# Substitutions in a minibinder against a DUF4259 protein

The target is a DUF4259 domain-containing protein from Actinomycetes.

Target sequence: MSASGVGPFENDSAMDLLDELRGLDEGEVIDALREALSSATEVEPGDYLDRDLGEPAVAASAVALAKIKGRDSVLEAVELLDAVPEIPSSFFSLVVSALSRVLQEDSEAYGLWVDEGRGDEWKAEVERLLDEAREVTQGA

Starting binder: QRYRKKFTLREALEIFIEAQIFFRDALRAYQESEPGSPEHEYLRGQLKRARRRLAHYFESFIDALEEYRRQHQ

A model of the two together, with the target as the first chain:
């Protein structure tokens, strides 16, 4: 079972990222978040975005947003409280880019939820994160 | 085709088989639906996505097979 719900942490690929983050030093956490996001943005429009790249990008976005928005309960729930360093506002342009990429039609993560009739639910969750990331970039 | 996730041969085969089964089912559903209906249009979208996914994981399988052959030469 690769996903149990539309939430950013409710799939195996997201959980693999979270496991990785828990094993890293703070300096390495930012780099790991950046790598997850960049891997998604580097897939050209028109190319197929593998779910194993798209799902971690959404999870990385949710972790970064939880940190900058001060949502300690979210971080505690995924066992990352005090594990994520301060994240500069400039980081969030990459979040915007990655989430925009994941929302495209050729995104496997999106398409699988559409095929199950739950595409609108997944899209709404990702767009919520995207809106929050955009607010961070505008408030900088 | 600039990026493809690296898989072991077994992983690539399993995913490719899953994609084939999904494509077969999507094709059948589309062919059995009433042309012009909203269901037919929905199934056309599903079939298009299934074909795209199948093509992607076929290439992943071919890549994994070639890597396996290189390693076991």
């Amino acid at each position: 079972m690769s996903a149990s719900g539309v939430g950013p942490f409710e799939n195996d690929s997201a959980m693999d990222l979270l496991d990785e983050l828990r094993g890293l030093d703070e300096g390495e956490v930012i780099d790991a978040l950046r790598e997850a996001l960049s891997s998604a943005t580097e897939v050209e429009p028109g190319d197929y975005l593998d779910r194993d790249l798209g799902e971690p990008a959404v999870a990385a976005s949710a972790v970064a947003l939880a940190k900058i928005k001060g949502r300690d309960s979210v971080l505690e729930a995924v066992e990352l409280l005090d594990a994520v360093p301060e994240i500069p506002s400039s980081f969030f342009s990459l979040v915007v880019s990655a989430l925009s990429r994941v929302l495209q039609e050729d995104s496997e993560a999106y398409g699988l939820w559409v095929d199950e009739g739950r595409g609108d639910e997944w899209k709404a969750e990702v767009e919520r994160l995207l809106d929050e990331a955009r607010e961070v970039t505008q408030g900088a | 085709q600039r990026y493809r996730k690296k898989f072991t041969l077994r992983e690539a085969l399993e995913i490719f088989i899953e994609a084939q089964i999904f494509f077969r089912d999507a094709l059948r559903a589309y062919q059995e639906s009433e042309p012009g209906s909203p269901e037919h249009e929905y199934l056309r979208g599903q079939l298009k996505r299934a074909r795209r996914r199948l093509a992607h994981y076929f290439e992943s399988f071919i890549d994994a097979l070639e890597e396996y052959r290189r390693q076991h030469q």

Every structure and outcome here is a computed prediction rather than a laboratory measurement.

## Tyrosine in place of His56

Problem: In the starting binder, our first parent, His56 on helix 2 rests against the target's Tyr48. Is tyrosine here predicted to be beneficial, detrimental or neutral?

Solution: Detrimental, so the parent stays. The design cannot be placed reliably on the target, leaving no contacts to explain the result.

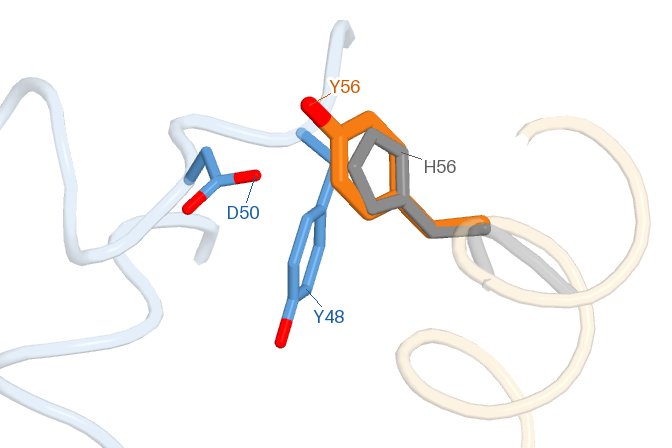
Tyrosine (orange) in place of His56 (gray), overlaid on the parent's pose beside target Tyr48 and Asp50 (blue). These views use one predicted model apiece and draw its polar contacts as dashes; the text counts only contacts that most of the models share.

## Glutamate, serine and arginine in place of Gln46, Lys48 and Tyr57

Problem: On helix 2, Gln46 grazes target Asp115, Lys48 grazes target Glu105, and Tyr57 packs against and hydrogen-bonds to target Glu108. With all three substitutions, is predicted binding better, worse or the same?

Solution: Far worse, and none is kept. No dependable pose emerges. Losing the Tyr57 contact may matter, as may putting glutamate near the target's acidic Asp115, but the effects cannot be separated.

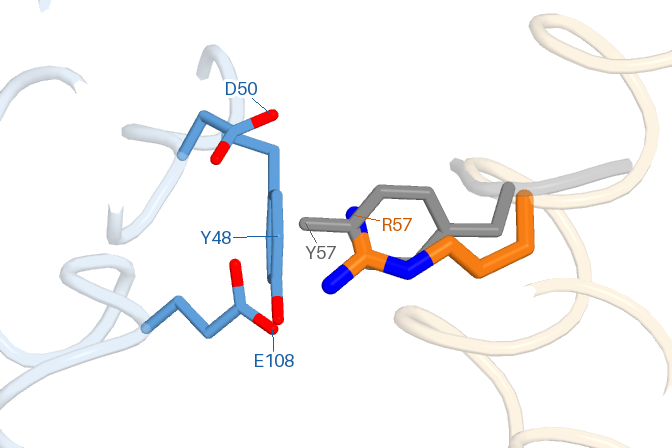
Arginine in place of Tyr57, overlaid on the parent's pose with target Tyr48, Asp50 and Glu108.

## Phenylalanine in place of Tyr3

Problem: Tyr3, in the binder's N-terminal loop, brushes target Val43 and Leu53. Phenylalanine here would impair recognition. True?

Solution: Not true; predicted recognition stays about level, and the parent is retained. Phe3 settles against a different target patch, made of Leu17, Ala32, Glu35 and Ala36. The loop seems able to move its ring elsewhere for little gain or cost.

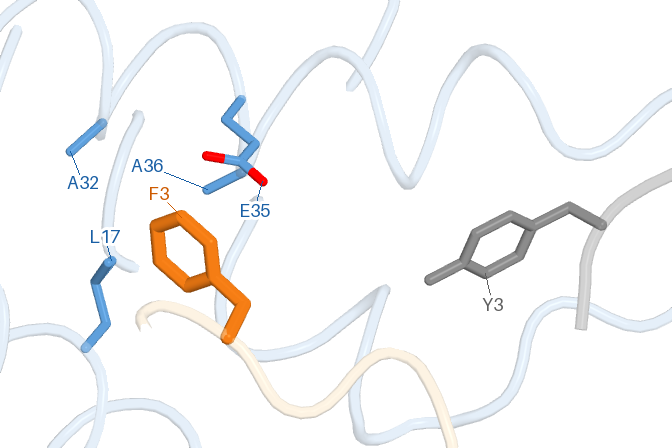
Phenylalanine in place of Tyr3 near target Leu17, Ala32, Glu35 and Ala36, with the parent overlaid on the new pose.

## Tyrosine in place of Phe7

Problem: Phe7, in the same loop, makes only glancing contact with target Asp50 and Asp52. True or false: tyrosine here would favor binding.

Solution: True, by prediction, and this design becomes the parent. Tyr7 hydrogen-bonds to both aspartates, and binder Lys5 comes to rest on target Leu53. The added hydroxyl probably gives these carboxylates a polar partner that a bare ring cannot supply.

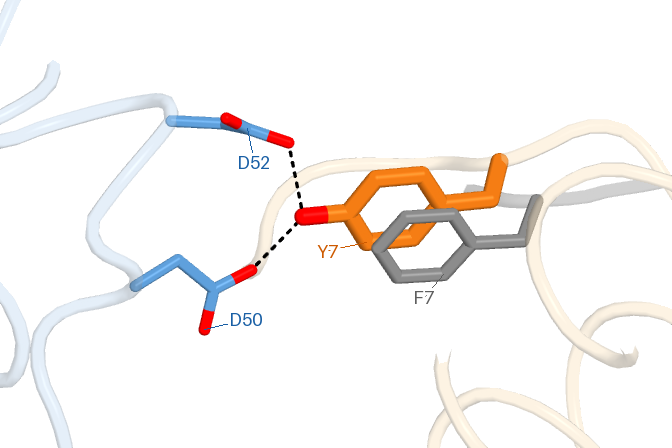
Tyrosine in place of Phe7, with target Asp50 and Asp52.

## Leucine in place of Arg52

Problem: Arg52 on helix 2 hydrogen-bonds to the backbone of target Gly46 and lies against target Tyr48. Could leucine cost the binder some of its grip?

Solution: Yes, the predicted grip loosens, so arginine stays. Leucine still meets Tyr48, but its side chain cannot hydrogen-bond. Binder Lys5 also leaves target Leu53, and binder Gln46 loses a hydrogen bond to the backbone of target Asp115. A long, positive side chain likely suits this acidic surface better.

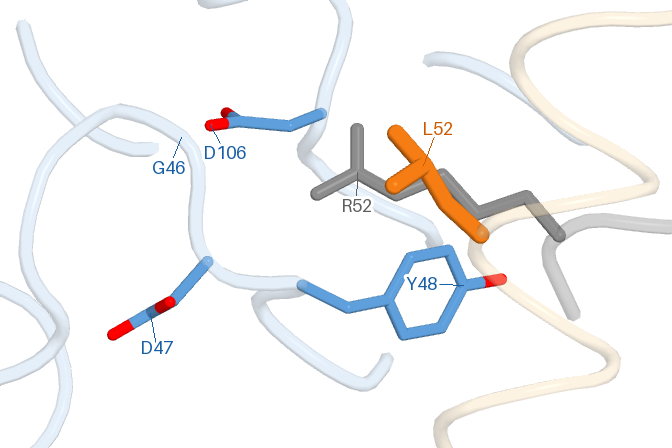
Leucine in place of Arg52, with target Gly46, Asp47, Tyr48 and Asp106.

## Phenylalanine in place of Tyr42

Problem: Tyr42 on helix 2 hydrogen-bonds to the target backbone at Val114 and Asp115 and leans on Asp115. Is complex formation favored or disfavored by phenylalanine?

Solution: Favored in the prediction, making this the new parent. Phe42 gives up the hydrogen bonds and packs against both residues. A hydroxyl must shed water to enter an interface, and here its bonds may not repay that cost.

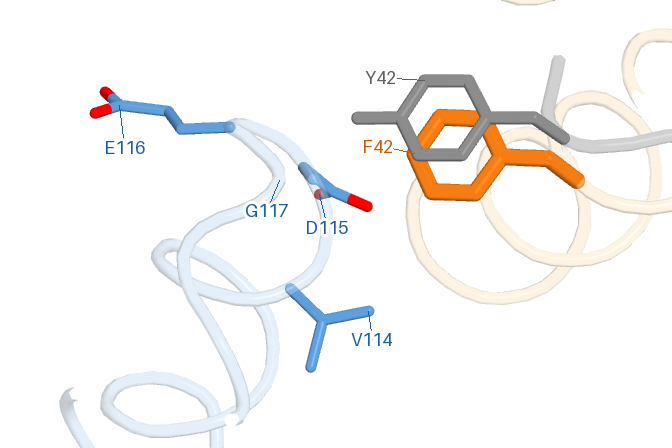
Phenylalanine in place of Tyr42, with target Val114, Asp115, Glu116 and Gly117.

## Leucine, tryptophan and phenylalanine in place of Tyr7, Phe22 and Tyr57

Problem: The loop's Tyr7 hydrogen-bonds to target Asp50 and Asp52, and Phe22 on helix 1 rests on target Asp115. Tyr57 on helix 2 packs against and hydrogen-bonds to target Asp50 and Glu108. Is this set of substitutions expected to be beneficial, detrimental or neutral?

Solution: Strongly detrimental, and the parent stands. The binder shifts: Leu7 has no lasting contact, Trp22 meets target Leu112, Phe57 only skims target Asp50, and Lys5 leaves target Leu53. Removing both hydroxyls from an acidic patch is a plausible cause, though the bulkier tryptophan could contribute.

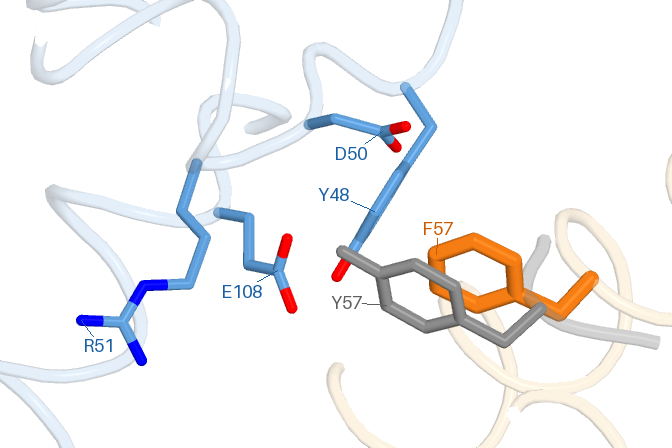
Phenylalanine in place of Tyr57, with target Tyr48, Asp50, Arg51 and Glu108.

## Isoleucine, lysine and valine in place of Tyr7, Gln46 and Arg49

Problem: The loop's Tyr7 bonds to target Asp50 and Asp52. On helix 2, Gln46 touches target Asp115 and hydrogen-bonds to its backbone, while Arg49 forms a salt bridge with it and lies against target Val114. Is the new design predicted to bind better, worse or the same?

Solution: Far worse, so it is set aside. Its placement is too uncertain to reveal contacts. Isoleucine and valine cannot reproduce the polar bonds they replace, a likely handicap, but no single substitution can be blamed.

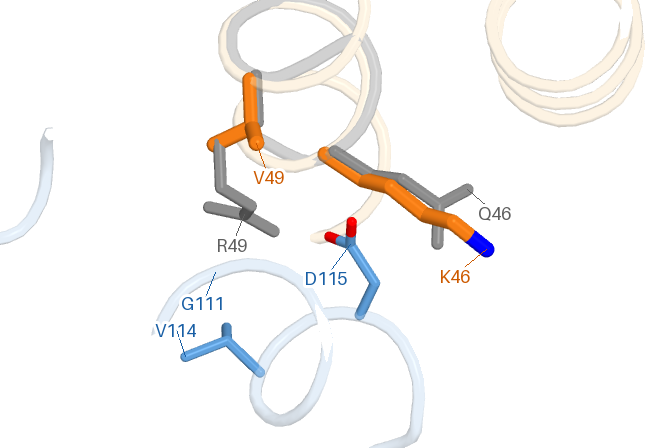
Valine in place of Arg49 and lysine in place of Gln46, overlaid on the parent's pose with target Gly111, Val114 and Asp115.

## Tyrosine in place of Arg53

Problem: Arg53 on helix 2 rests on target Tyr48 and forms a salt bridge with target Glu108. Tyrosine here would impair recognition. True?

Solution: True, predicted recognition suffers, and arginine is kept. Tyr53 packs against target Tyr48, Glu108, Leu112 and Asp115, and hydrogen-bonds to Asp115 and the target backbone at Gly111 and Leu112.

The pose shifts, however. The binder's N-terminal tip gains contacts, but its Lys5 leaves target Leu53, its Tyr7 loses the bond to target Asp50, and its Phe42 lifts off target Asp115. The gains apparently cannot offset these losses and the missing salt bridge.

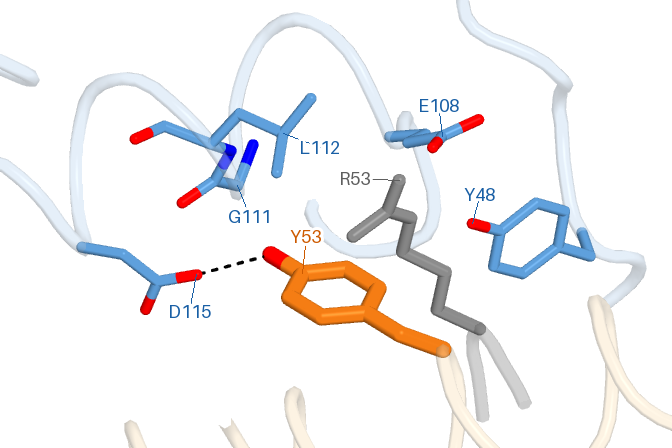
Tyrosine in place of Arg53, with target Tyr48, Glu108, Gly111, Leu112 and Asp115.

## Phenylalanine in place of Tyr3, on the current parent

Problem: The loop's Tyr3 now sits against target Val43 and Leu53. True or false: phenylalanine would favor binding in this setting.

Solution: False; predicted binding is essentially unaffected, and tyrosine stays. Phe3 rests on target Glu42 instead, again suggesting that the ring has several comparable resting places.

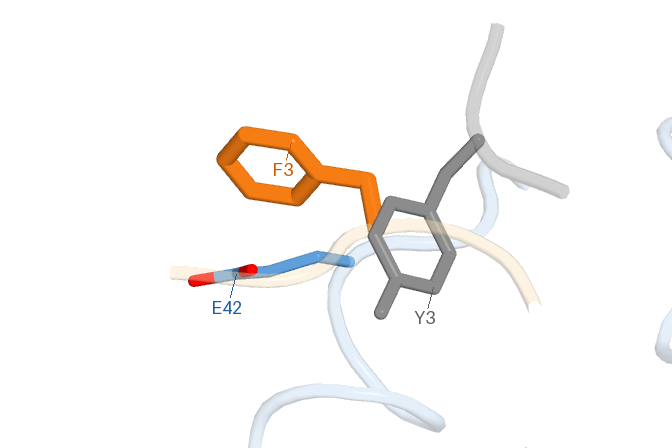
Phenylalanine in place of Tyr3 near target Glu42, with the parent overlaid on the new pose.

## Lysine in place of Arg52

Problem: Arg52 on helix 2 still contacts target Tyr48 and bonds to the backbone of target Gly46. Could lysine cost the binder some grip?

Solution: No, the modelled grip is much as before, and the parent is unchanged. Lys52 keeps the Tyr48 contact and trades the backbone bond for packing and a salt bridge with target Asp106. Set beside leucine, this suggests that reach and positive charge matter more than that particular hydrogen bond.

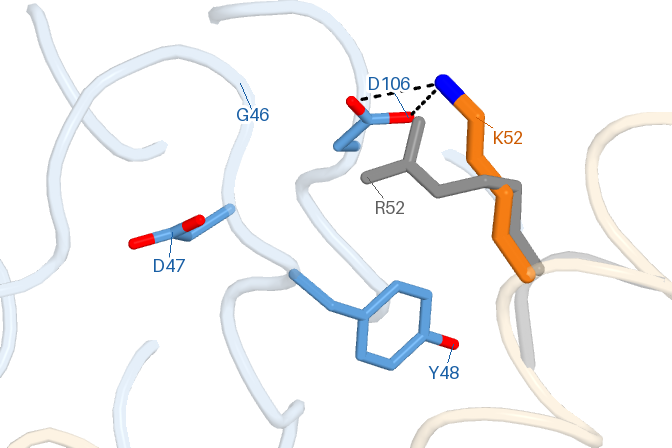
Lysine in place of Arg52, with target Gly46, Asp47, Tyr48 and Asp106.

## Tyrosine in place of Lys5

Problem: The loop's Lys5 lies against target Asp52 and Leu53. Is complex formation favored or disfavored by tyrosine?

Solution: Neither; the prediction hardly moves, and lysine remains. Tyr5 only brushes the same residues, so close packing here probably contributes little.

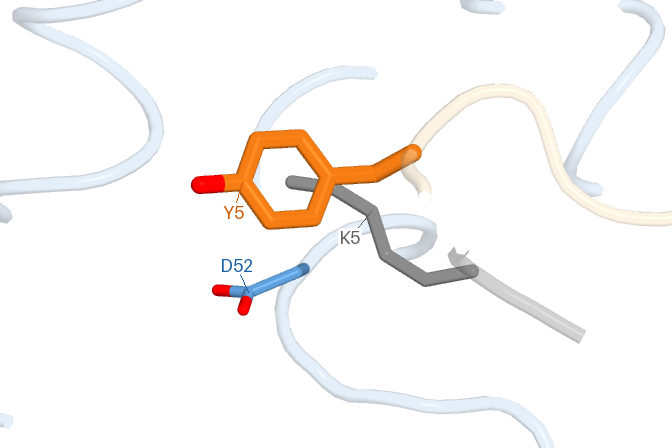
Tyrosine in place of Lys5 near target Asp52, with the parent overlaid on the new pose.

## Tyrosine in place of His56, on the current parent

Problem: His56 on helix 2 rests on target Tyr48 and now also hydrogen-bonds to target Asp50. Which predicted label fits tyrosine: beneficial, detrimental or neutral?

Solution: Strongly beneficial, and this design becomes the parent. Tyr56 keeps both interactions and adds packing against Asp50. Binder Gln1 also settles against target Asp47 and Tyr48, hydrogen-bonding to the latter's backbone.

The same substitution is detrimental in the starting binder, which lacks Tyr7 and Phe42. One or both may establish a pose that accommodates the larger ring. A substitution's value can depend on its parent.

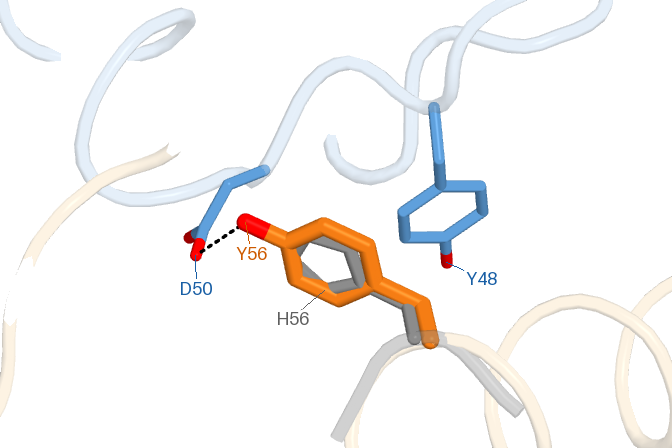
Tyrosine in place of His56, with target Tyr48 and Asp50.

## Threonine in place of Arg52

Problem: In this parent, Arg52 on helix 2 leans on target Tyr48. With threonine, is predicted binding better, worse or the same?

Solution: Worse, so arginine stays. Thr52 also touches Tyr48, so the contacts do not explain the drop. Loss of charge and reach would fit the leucine and lysine results.

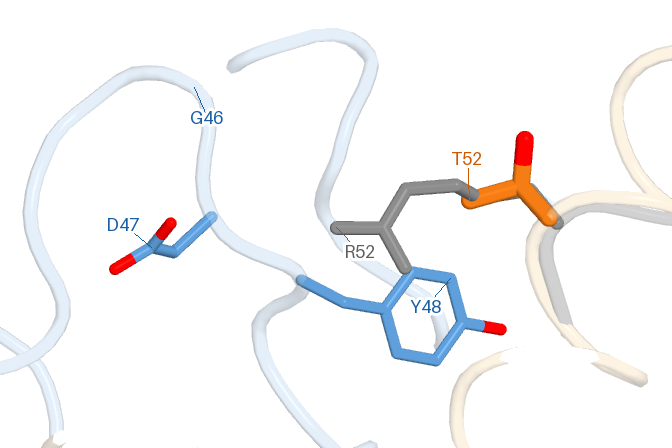
Threonine in place of Arg52, with target Gly46, Asp47 and Tyr48.

## Leucine in place of Tyr3

Problem: The loop's Tyr3 now packs against target Ser39, Glu42 and Val43 and hydrogen-bonds to Ser39. Leucine here would impair recognition. True?

Solution: True, recognition is predicted to weaken, and tyrosine is retained. Leu3 finds no stable partner, and binder Gln1 loses its hold on target Asp47 and Tyr48. Since earlier parents tolerate phenylalanine, an aromatic ring may be what helps seat this end of the chain.

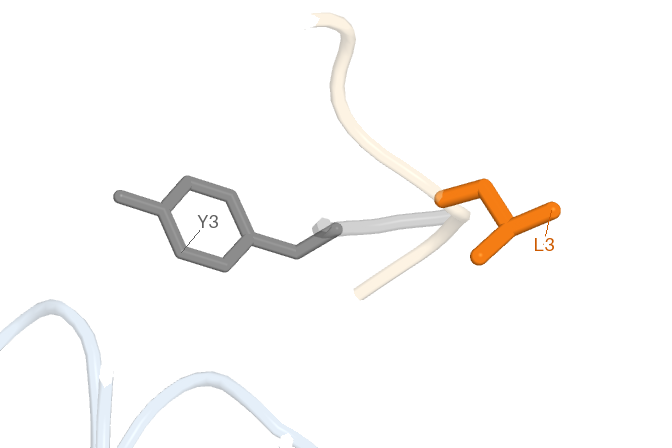
Leucine in place of Tyr3, with the parent overlaid on the new pose and no target residue near enough to draw.

## Lysine, alanine and arginine in place of Ile15, Phe22 and Gln46

Problem: On helix 1, Ile15 has no consistent target contact, and Phe22 rests on target Asp115. Gln46 on helix 2 touches that aspartate and bonds to its backbone. True or false: these substitutions together would favor binding.

Solution: True, predicted binding improves, and all three are kept. Lys15 forms a salt bridge with target Asp52, Ala22 makes no lasting contact, and Arg46 lies against target Asp115 without the backbone bond. Binder Arg53 loses its packing against target Glu108 but keeps the salt bridge. Added positive charge plausibly suits the acidic site, although no substitution is tested alone.

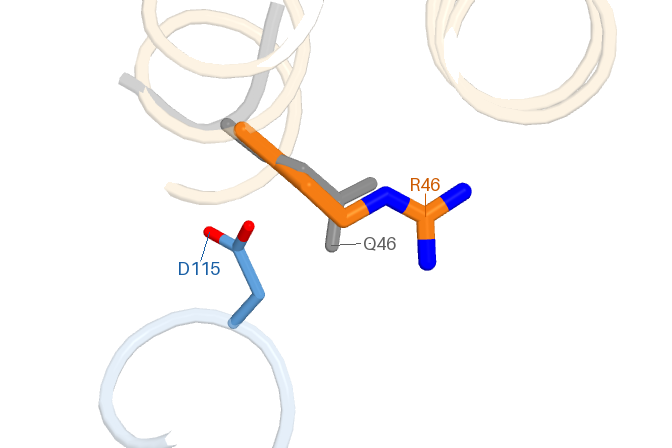
Arginine in place of Gln46, with target Asp115.

## The resulting binder

The best design carries Tyr7, Lys15, Ala22, Phe42, Arg46 and Tyr56. It is predicted to bind far better than the start, with a confidently modelled interface.

Final sequence: QRYRKKYTLREALEKFIEAQIAFRDALRAYQESEPGSPEHEFLRGRLKRARRRLAYYFESFIDALEEYRRQHQ

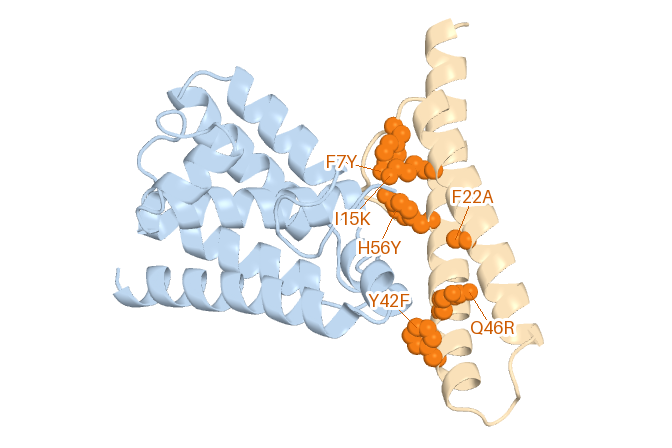
The whole final complex, with the target pale blue, the binder pale orange and side chains that differ from the start as orange spheres.

## What this target wants from a binder

The predictions favor tyrosines and positive charges facing a largely acidic surface. Binder Tyr7, Tyr56 and Tyr57 converge on target Asp50, with Tyr7 also bonding to target Asp52 and Tyr57 to target Glu108. Tyr56 helps only in the parent that already has Tyr7 and Phe42.

Along helix 2, long basic side chains at binder positions 49, 52 and 53 pair with target Asp115, Asp106 and Glu108, respectively, and the latter two also pack against target Tyr48. Lysine serves about as well as arginine at 52. Binder Lys15, Ala22 and Arg46 are supported only as a group.

At binder position 42, the predictions prefer phenylalanine to tyrosine against target Val114 and Asp115. Position 3 appears to want an aromatic ring, while position 5 accepts lysine or tyrosine.

They disfavor leucine at 3, shorter uncharged side chains at 52, tyrosine at 53, and combinations that strip the polar groups from Tyr7 and either Arg49 or Tyr57. Extra contacts appear to be a poor trade when they displace this network of hydrogen bonds and salt bridges.